# Fitting a nanobody to 8-oxo-dGTP diphosphatase

The target is 8-oxo-dGTP diphosphatase from Pseudomonadota: MVDHDFGGAKIALLYGGEVLVYLRDEKSGIPWPGCWDLPGGGREGDETPLACVQRETQEEFGIGVSAHQVLWQQRYAGIQPGYPPTWFMVGEITPAQIAAIRFGAEGQRWQMMPVGEFIQHPQGITHLRQRLAGYLERR

The starting binder is a nanobody: QLQLVESGGGLVQAGGSMRLSCAASRNVFIDGWGWHRQAPGKQRELVAKIVRGSTDYADSVKGRFTISRDNTKNTVYLQMNSLKVEDTAVYYCAAFLAADYGPYWGQGTQVTVSS

Modelled complex:
Amino acid sequence: MVDHDFGGAKIALLYGGEVLVYLRDEKSGIPWPGCWDLPGGGREGDETPLACVQRETQEEFGIGVSAHQVLWQQRYAGIQPGYPPTWFMVGEITPAQIAAIRFGAEGQRWQMMPVGEFIQHPQGITHLRQRLAGYLERR
Amino acid sequence: QLQLVESGGGLVQAGGSMRLSCAASRNVFIDGWGWHRQAPGKQRELVAKIVRGSTDYADSVKGRFTISRDNTKNTVYLQMNSLKVEDTAVYYCAAFLAADYGPYWGQGTQVTVSS
């Protein structure tokens, strides 16, 4: 059986104590406007969670994430009854990949951000901050 | 980013019917949909929701309104029958994406029921 029963996937791509983040647009009618987000998004078609992260990262940052870069992944239950689970991944990004980033049309800007800063950031998306902090505490 | 576009509103006589539509701008899996309305001087209220295959309705519209979805078009509908003047409001669709942990909202469409 496959991992296709999920709503979306996110990945924390780490290098040198920093994580790849991007600042969401400040638009009315979207969730988390103007907040720091991680690569990833909602499932499209019948893709796997890894394929979802790969597609989103390619679309938003112009880089390819290989399966071997994924260090850890966890499925989280849906936020409310009846909603599908979501996947949270932690992986590595290389300096060559960082240098190759070509930021897409969605969002205001990107950066590598110190992990501690993101986890405590008042504009960081709350559940993503919590999930990354939980990974680091259990490591 | 996901955008939602409502359509189908307008003027209708009491006792009549109307169908609202709301389409998502991207081919992303939408986990749940809702229709809300806001009458002049009142707070926005939930009218109907559909999450996966489960539906729920406000008491004031049960038996008269039906929410449905077409996943191939990434669209939600609200069929409104036996309309009353009290149903006059701006109707908003909402789409919930599990990945974003929050709803997207449309701009709203006016429904006016005349006596």

The binder's CDR1 loop lies along target Gly42 to Glu44, CDR2 meets target Asp5, Gly82 and Tyr83, and CDR3 reaches from target Pro31 to Arg131. Numbering is sequential along each chain, not by an antibody scheme.

None of these binders has been made or assayed; all structures and binding effects are predictions. Each candidate mutates the best design so far, the incumbent.

## The charged contacts and CDR3 tyrosines

What happens with binder Arg52 to Glu and Tyr104 to Arg, when the arginine pairs with target Asp5 and the tyrosine rests on target Ile30 and Pro31? Predicted binding is far weaker, and no reliable arrangement emerges. Plausibly, Glu52 repels Asp5 while Arg104 substitutes poorly for a ring.

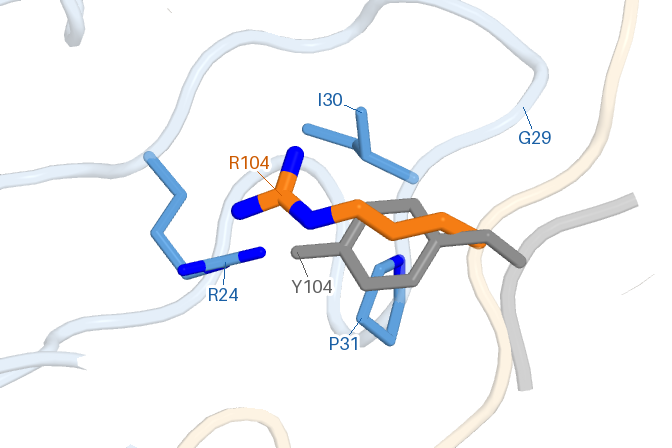
Binder Tyr104 (gray) to Arg (orange), with target Arg24, Ile30 and Pro31 in blue. Dashes in these pictures mark polar contacts in a single prediction; the discussion ignores those that don't recur across predictions.

What about binder Ile30 to Leu, Asp31 to Tyr and Tyr101 to Glu? Ile30 has no steady partner, Asp31 touches target Tyr83 and Pro84, and Tyr101 meets target Ile79 and His127 while hydrogen-bonding to Thr86 and Arg131. The candidate is less likely to bind, by the model. Its placement is uncertain, so the lost ring is only a suspect.

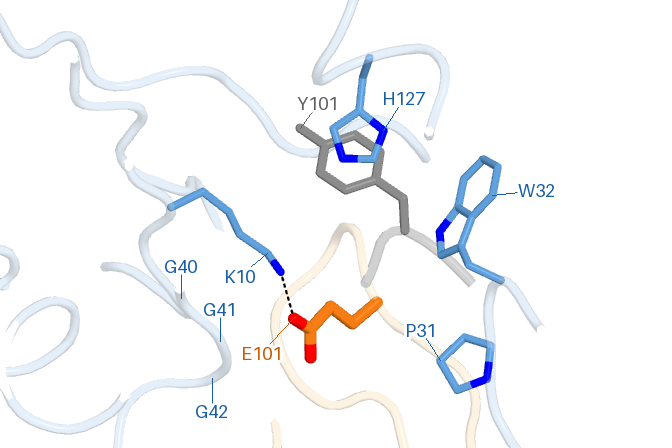
Binder Tyr101 to Glu, with target Lys10, Trp32 and His127.

How do binder Arg26 to Lys and Tyr104 to Met fare? Arg26 forms salt bridges with target Glu44, Glu59 and Glu106, and Tyr104 covers target Ile30 and Pro31. The pair is predicted to destabilize the complex greatly, leaving no dependable pose. The positive charge survives, which suggests that shape matters at one or both positions.

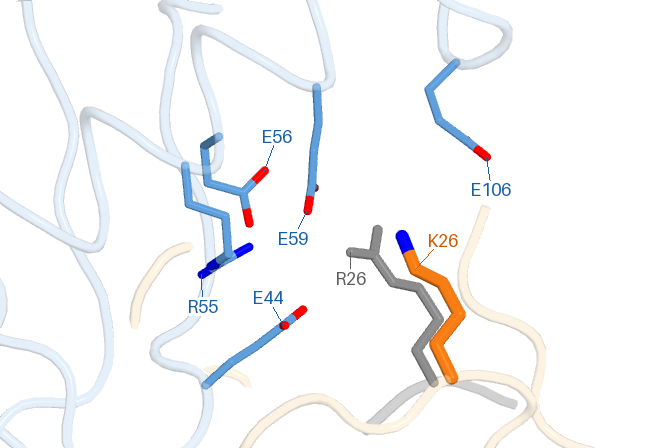
Binder Arg26 to Lys, with target Glu44, Glu59 and Glu106.

What if binder Arg26 to Glu, Arg52 to Gln and Tyr104 to Phe alter the contacts with those target glutamates, Asp5 and the Ile30 patch together? Predicted binding is weaker, again without a trustworthy structure. An acid among glutamates is a likely liability, though its effect is not isolated.

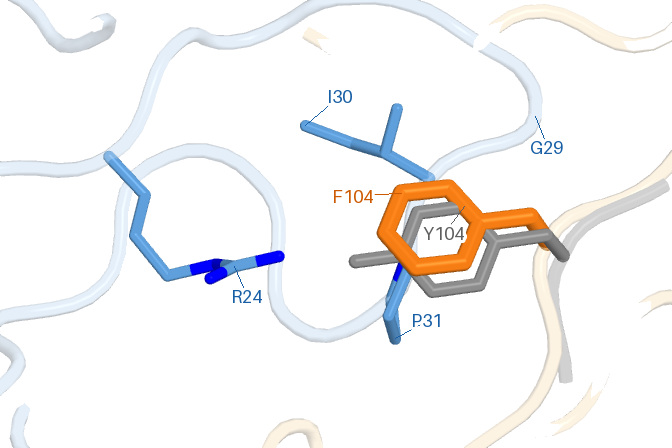
Binder Tyr104 to Phe, with target Arg24, Ile30 and Pro31.

## CDR1 and the edge of CDR3

What follows from binder Phe29 to Gly, Ile30 to Phe and Pro103 to Asn? Phe29 lies against target Arg43, their backbones hydrogen-bonded, Ile30 has no lasting contact, and Pro103 grazes target Gly29 to Pro31. The mutations are predicted to stabilize the complex, and this candidate becomes the incumbent.

None of the new residues makes firm contact. Elsewhere, binder Asp100 gains salt bridges with target Lys10 and Arg24, though binder Arg26 loses target Glu44. The benefit may come from the loops settling differently.

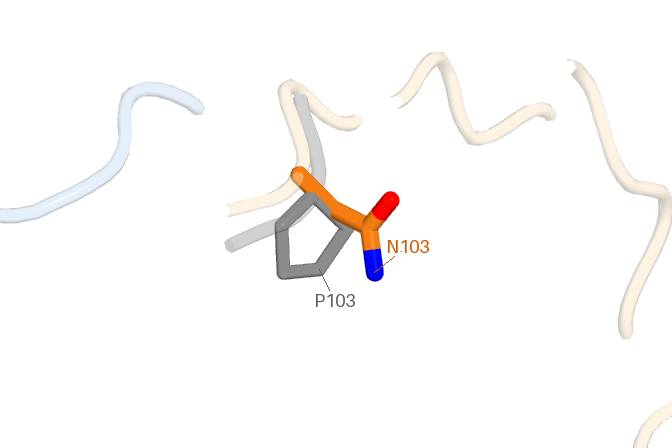
Binder Pro103 to Asn, with no target residue close enough to draw.

And binder Gly29 to Arg with Asn103 to Pro, where the old residues only brush target Arg43 and the Pro31 loop, respectively? Predicted binding is weaker. Arg29 pairs with target Asp46 and bonds to the backbone of like-charged Arg43, while binder Asp100 loses its salt bridges. That loss may outweigh the new contacts.

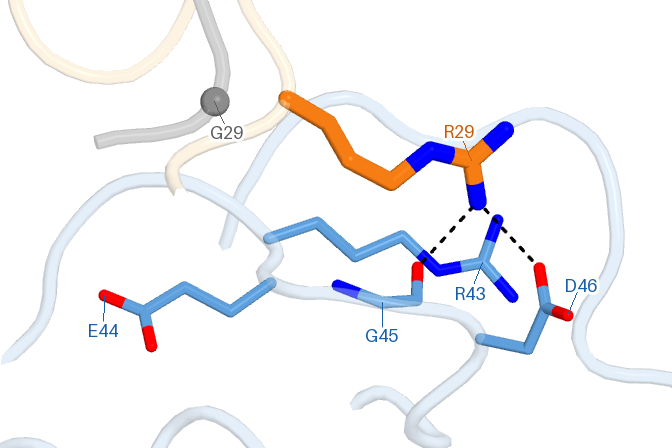
Binder Gly29 to Arg, with target Arg43, Gly45 and Asp46.

What do binder Val28 to Phe and Gly32 to Pro do, given that the valine hardly reaches target Gly42 and the glycine has no steady partner? The candidate is more likely to bind, by the model, and takes over as incumbent. Phe28 lies on target Gly42 and Glu44, and Pro32 meets target Tyr83. Binder Arg26 trades target Glu106 for Glu44 and Glu59. Broader packing and a stiffer loop could both contribute.

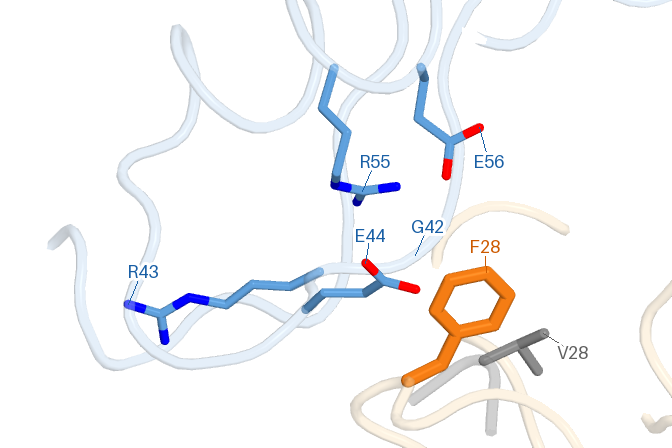
Binder Val28 to Phe, with target Gly42, Arg43 and Glu44.

## Packing surfaces across CDR1 and CDR3

How does the complex respond to binder Phe28 to Leu and Tyr101 to Trp? Phe28 covers target Gly42 and Glu44, while Tyr101 touches target Ile79 and His127 and hydrogen-bonds to Arg131. Predicted binding is essentially unchanged, and the incumbent stays. Leu28 loses contact, and Trp101 keeps the packing without the hydrogen bond. Gains elsewhere, such as binder Val51 against target Tyr83, may compensate.

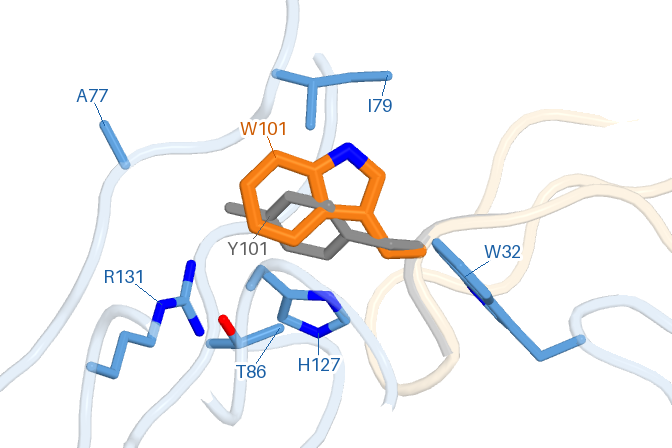
Binder Tyr101 to Trp, with target Ile79, His127 and Arg131.

Binder Ala99 sits against target Gly8 and Gly41, and binder Asn103 skims the target's Pro31 loop, so what comes of Ala99 to Gln with Asn103 to Pro? They are predicted to destabilize the complex severely. Gln99 adds contacts with target Lys10 and His127, but binder Asp100 loses its bridge to Lys10. The longer side chain may intrude on that pairing, although the proline could share the blame.

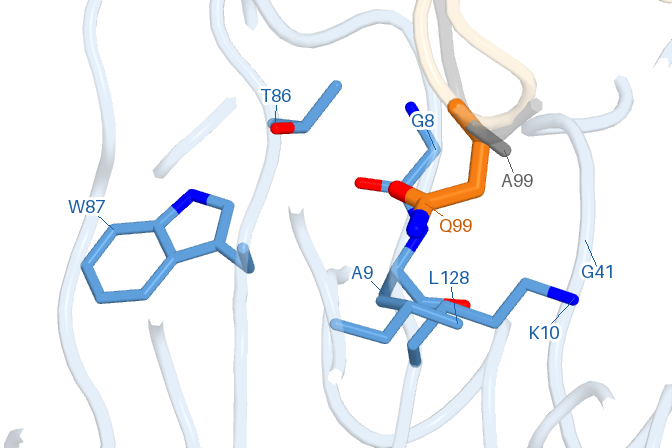
Binder Ala99 to Gln, with target Gly8, Lys10 and Gly41.

What of binder Phe28 to Val, Pro32 to Gly and Asn103 to Asp? The first two residues touch target Gly42, Glu44 and Tyr83, and the third remains peripheral. By the model, binding is less likely. Val28 and Gly32 make no steady contact, and Asp103 stays at the margin, so lost CDR1 packing is the simplest explanation.

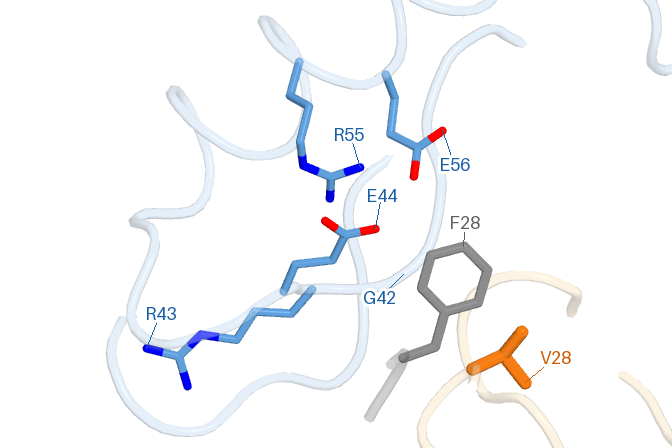
Binder Phe28 to Val, with target Gly42 and Glu44.

Where do binder Arg26 to Lys, Phe28 to Gln and Ala98 to Ile lead? On the target, the arginine pairs with Glu44 and Glu59, the ring covers Gly42 and Glu44, and the alanine touches Gly7 and Pro84. Predicted binding is weaker. Yet Lys26 bridges to target Glu59 and Glu106, Gln28 hydrogen-bonds to target Gly42, Glu44 and Glu56, and Ile98 packs more widely. These contacts do not explain the decline, though binder Gly29 does lose a backbone bond to target Arg43.

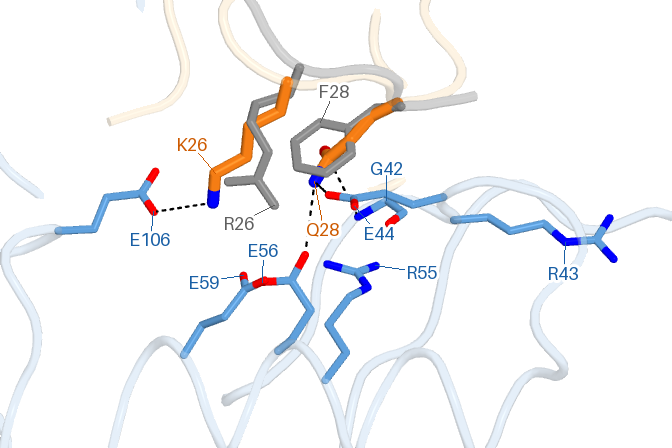
Binder Phe28 to Gln and Arg26 to Lys, with target Gly42, Glu44, Glu56 and Glu59.

What happens with binder Leu97 to Ser and Ala99 to Tyr, when the leucine rests on target Gly42 and the alanine on target Gly8 and Gly41? The candidate is far less likely to bind, by the model. Ser97 loses contact, while Tyr99 spreads over those glycines. A ring so near the target's backbone may displace neighboring loops, as binder Phe28 also loses target Glu44.

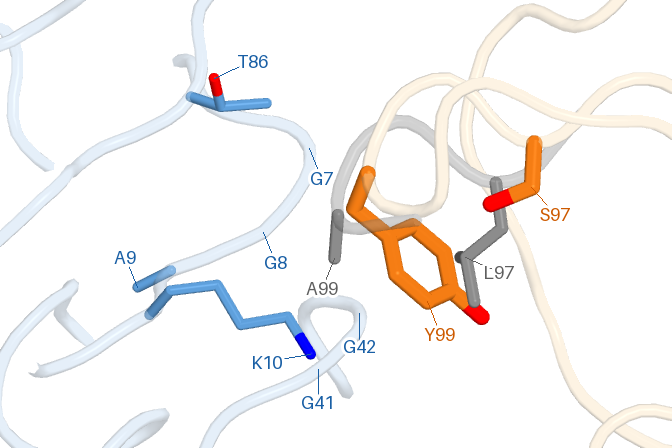
Binder Ala99 to Tyr and Leu97 to Ser, with target Gly8, Gly41 and Gly42.

How about binder Pro32 to Val, Tyr101 to Glu and Asn103 to Pro? Pro32 touches target Tyr83, Tyr101 meets target Ile79, His127 and Arg131, and Asn103 makes only glancing contact. The set is predicted to destabilize the complex. Val32 keeps its partner, and Glu101 forms a salt bridge with Arg131, which may not repay the cost of placing a charge beside nonpolar Ile79.

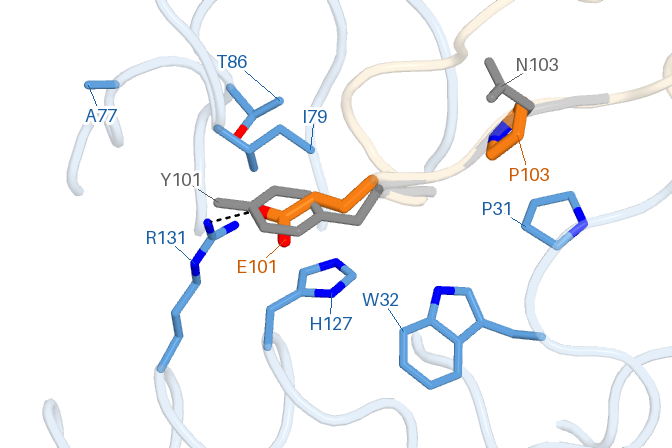
Binder Tyr101 to Glu and Asn103 to Pro, with target Pro31, Ile79, His127 and Arg131.

## The loops facing target Asp5 to Lys10

What is the effect of binder Asp100 to Gly and Tyr104 to Asn? Asp100 pairs with target Lys10 and Arg24, near like-charged Asp37, while Tyr104 hydrogen-bonds to target Arg24 and covers Ile30 and Pro31. Predicted binding is much weaker, and the binder cannot be placed with confidence. Removing both charge and ring probably dismantles a shared anchor.

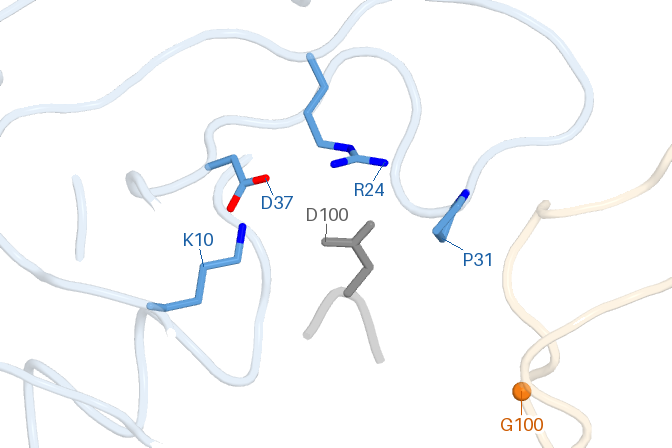
Binder Asp100 to Gly, overlaid on the incumbent's pose, with target Lys10, Arg24, Pro31 and Asp37.

What results from binder Ala98 to Asn, Ala99 to Leu and Asn103 to Tyr? The alanines touch target Gly7, Pro84, Gly8 and Gly41, and the asparagine skirts the target's Pro31 loop. The mutations are predicted to destabilize the complex greatly. Asn98 shifts toward target Ile79, Leu99 reaches target Ala9, Lys10 and Thr86, and Tyr103 stays marginal. Some CDR1 and CDR2 contacts disappear, suggesting that added bulk disturbs the binder's seating.

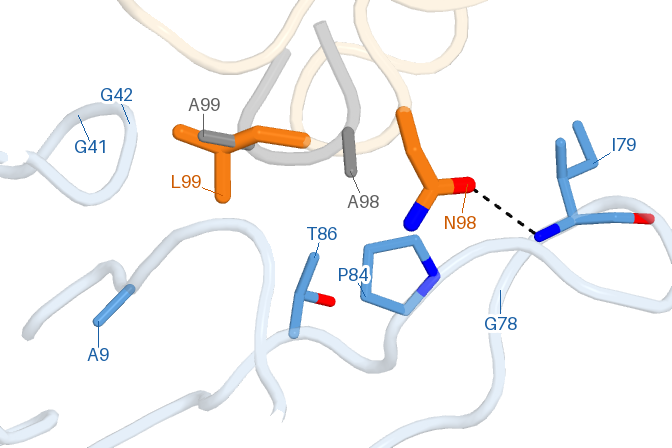
Binder Ala99 to Leu and Ala98 to Asn, with target Ala9, Gly41, Ile79 and Thr86.

And what of binder Gly29 to Arg with Phe30 to Ile, where the glycine shares a backbone bond with target Arg43 and the ring has no steady partner? Predicted binding is stronger, and the candidate becomes the incumbent. Arg29 keeps that bond, pairs with target Asp5 and lies against target Gly7 and Pro84, while binder Ile30 makes no lasting contact. Unlike in the earlier Arg29 candidate, binder Asp100 keeps its bridges, so the arginine's value probably depends on its surroundings.

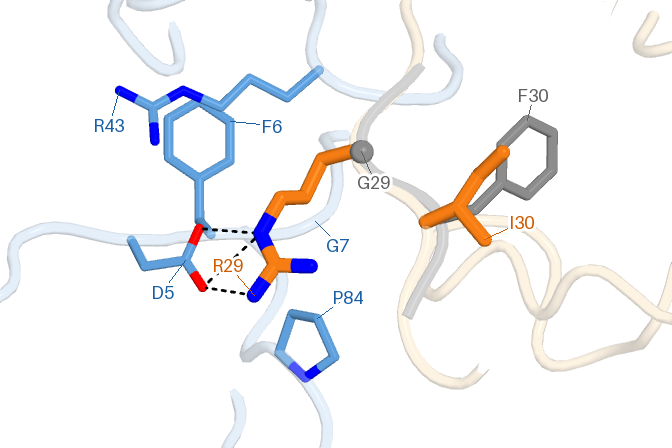
Binder Gly29 to Arg and Phe30 to Ile, with target Asp5, Gly7, Arg43 and Pro84.

## The whole interface

This incumbent is the best design overall, with predicted binding far stronger than at the start. It carries Val28 to Phe, Phe29 to Arg, Gly32 to Pro and Pro103 to Asn.

Its sequence is: QLQLVESGGGLVQAGGSMRLSCAASRNFRIDPWGWHRQAPGKQRELVAKIVRGSTDYADSVKGRFTISRDNTKNTVYLQMNSLKVEDTAVYYCAAFLAADYGNYWGQGTQVTVSS

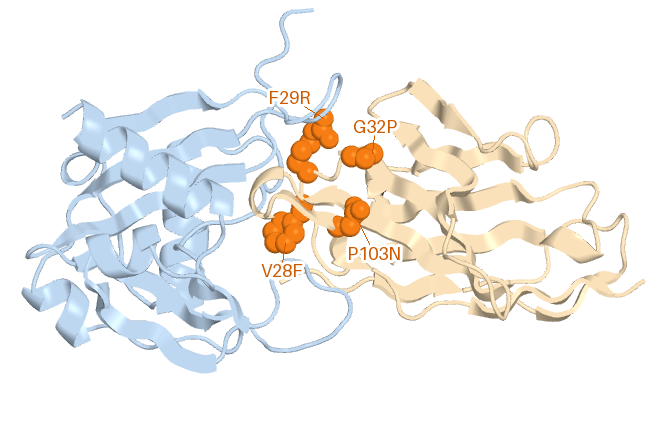
The final complex, with the target pale blue, the binder pale orange and side chains that differ from the start as orange spheres.

The predictions favor matched charges: binder Arg26 by target Glu44 and Glu59, binder Arg29 and Arg52 by target Asp5, and binder Asp100 by target Lys10 and Arg24. They also favor aromatic rings, with binder Tyr104 over target Ile30 and Pro31, and binder Tyr101, or perhaps Trp, by target Ile79 and His127. Binder Phe28 and Pro32 together extend the packing onto target Gly42, Glu44 and Tyr83.

Within the binder, the predictions prefer small residues at 98 and especially 99, where bulk adds contacts yet accompanies much weaker modelled binding. They disfavor acids at 26, 52 and 101, proline at 103, and replacing Tyr104. Because every candidate combines mutations, each of these preferences remains an inference.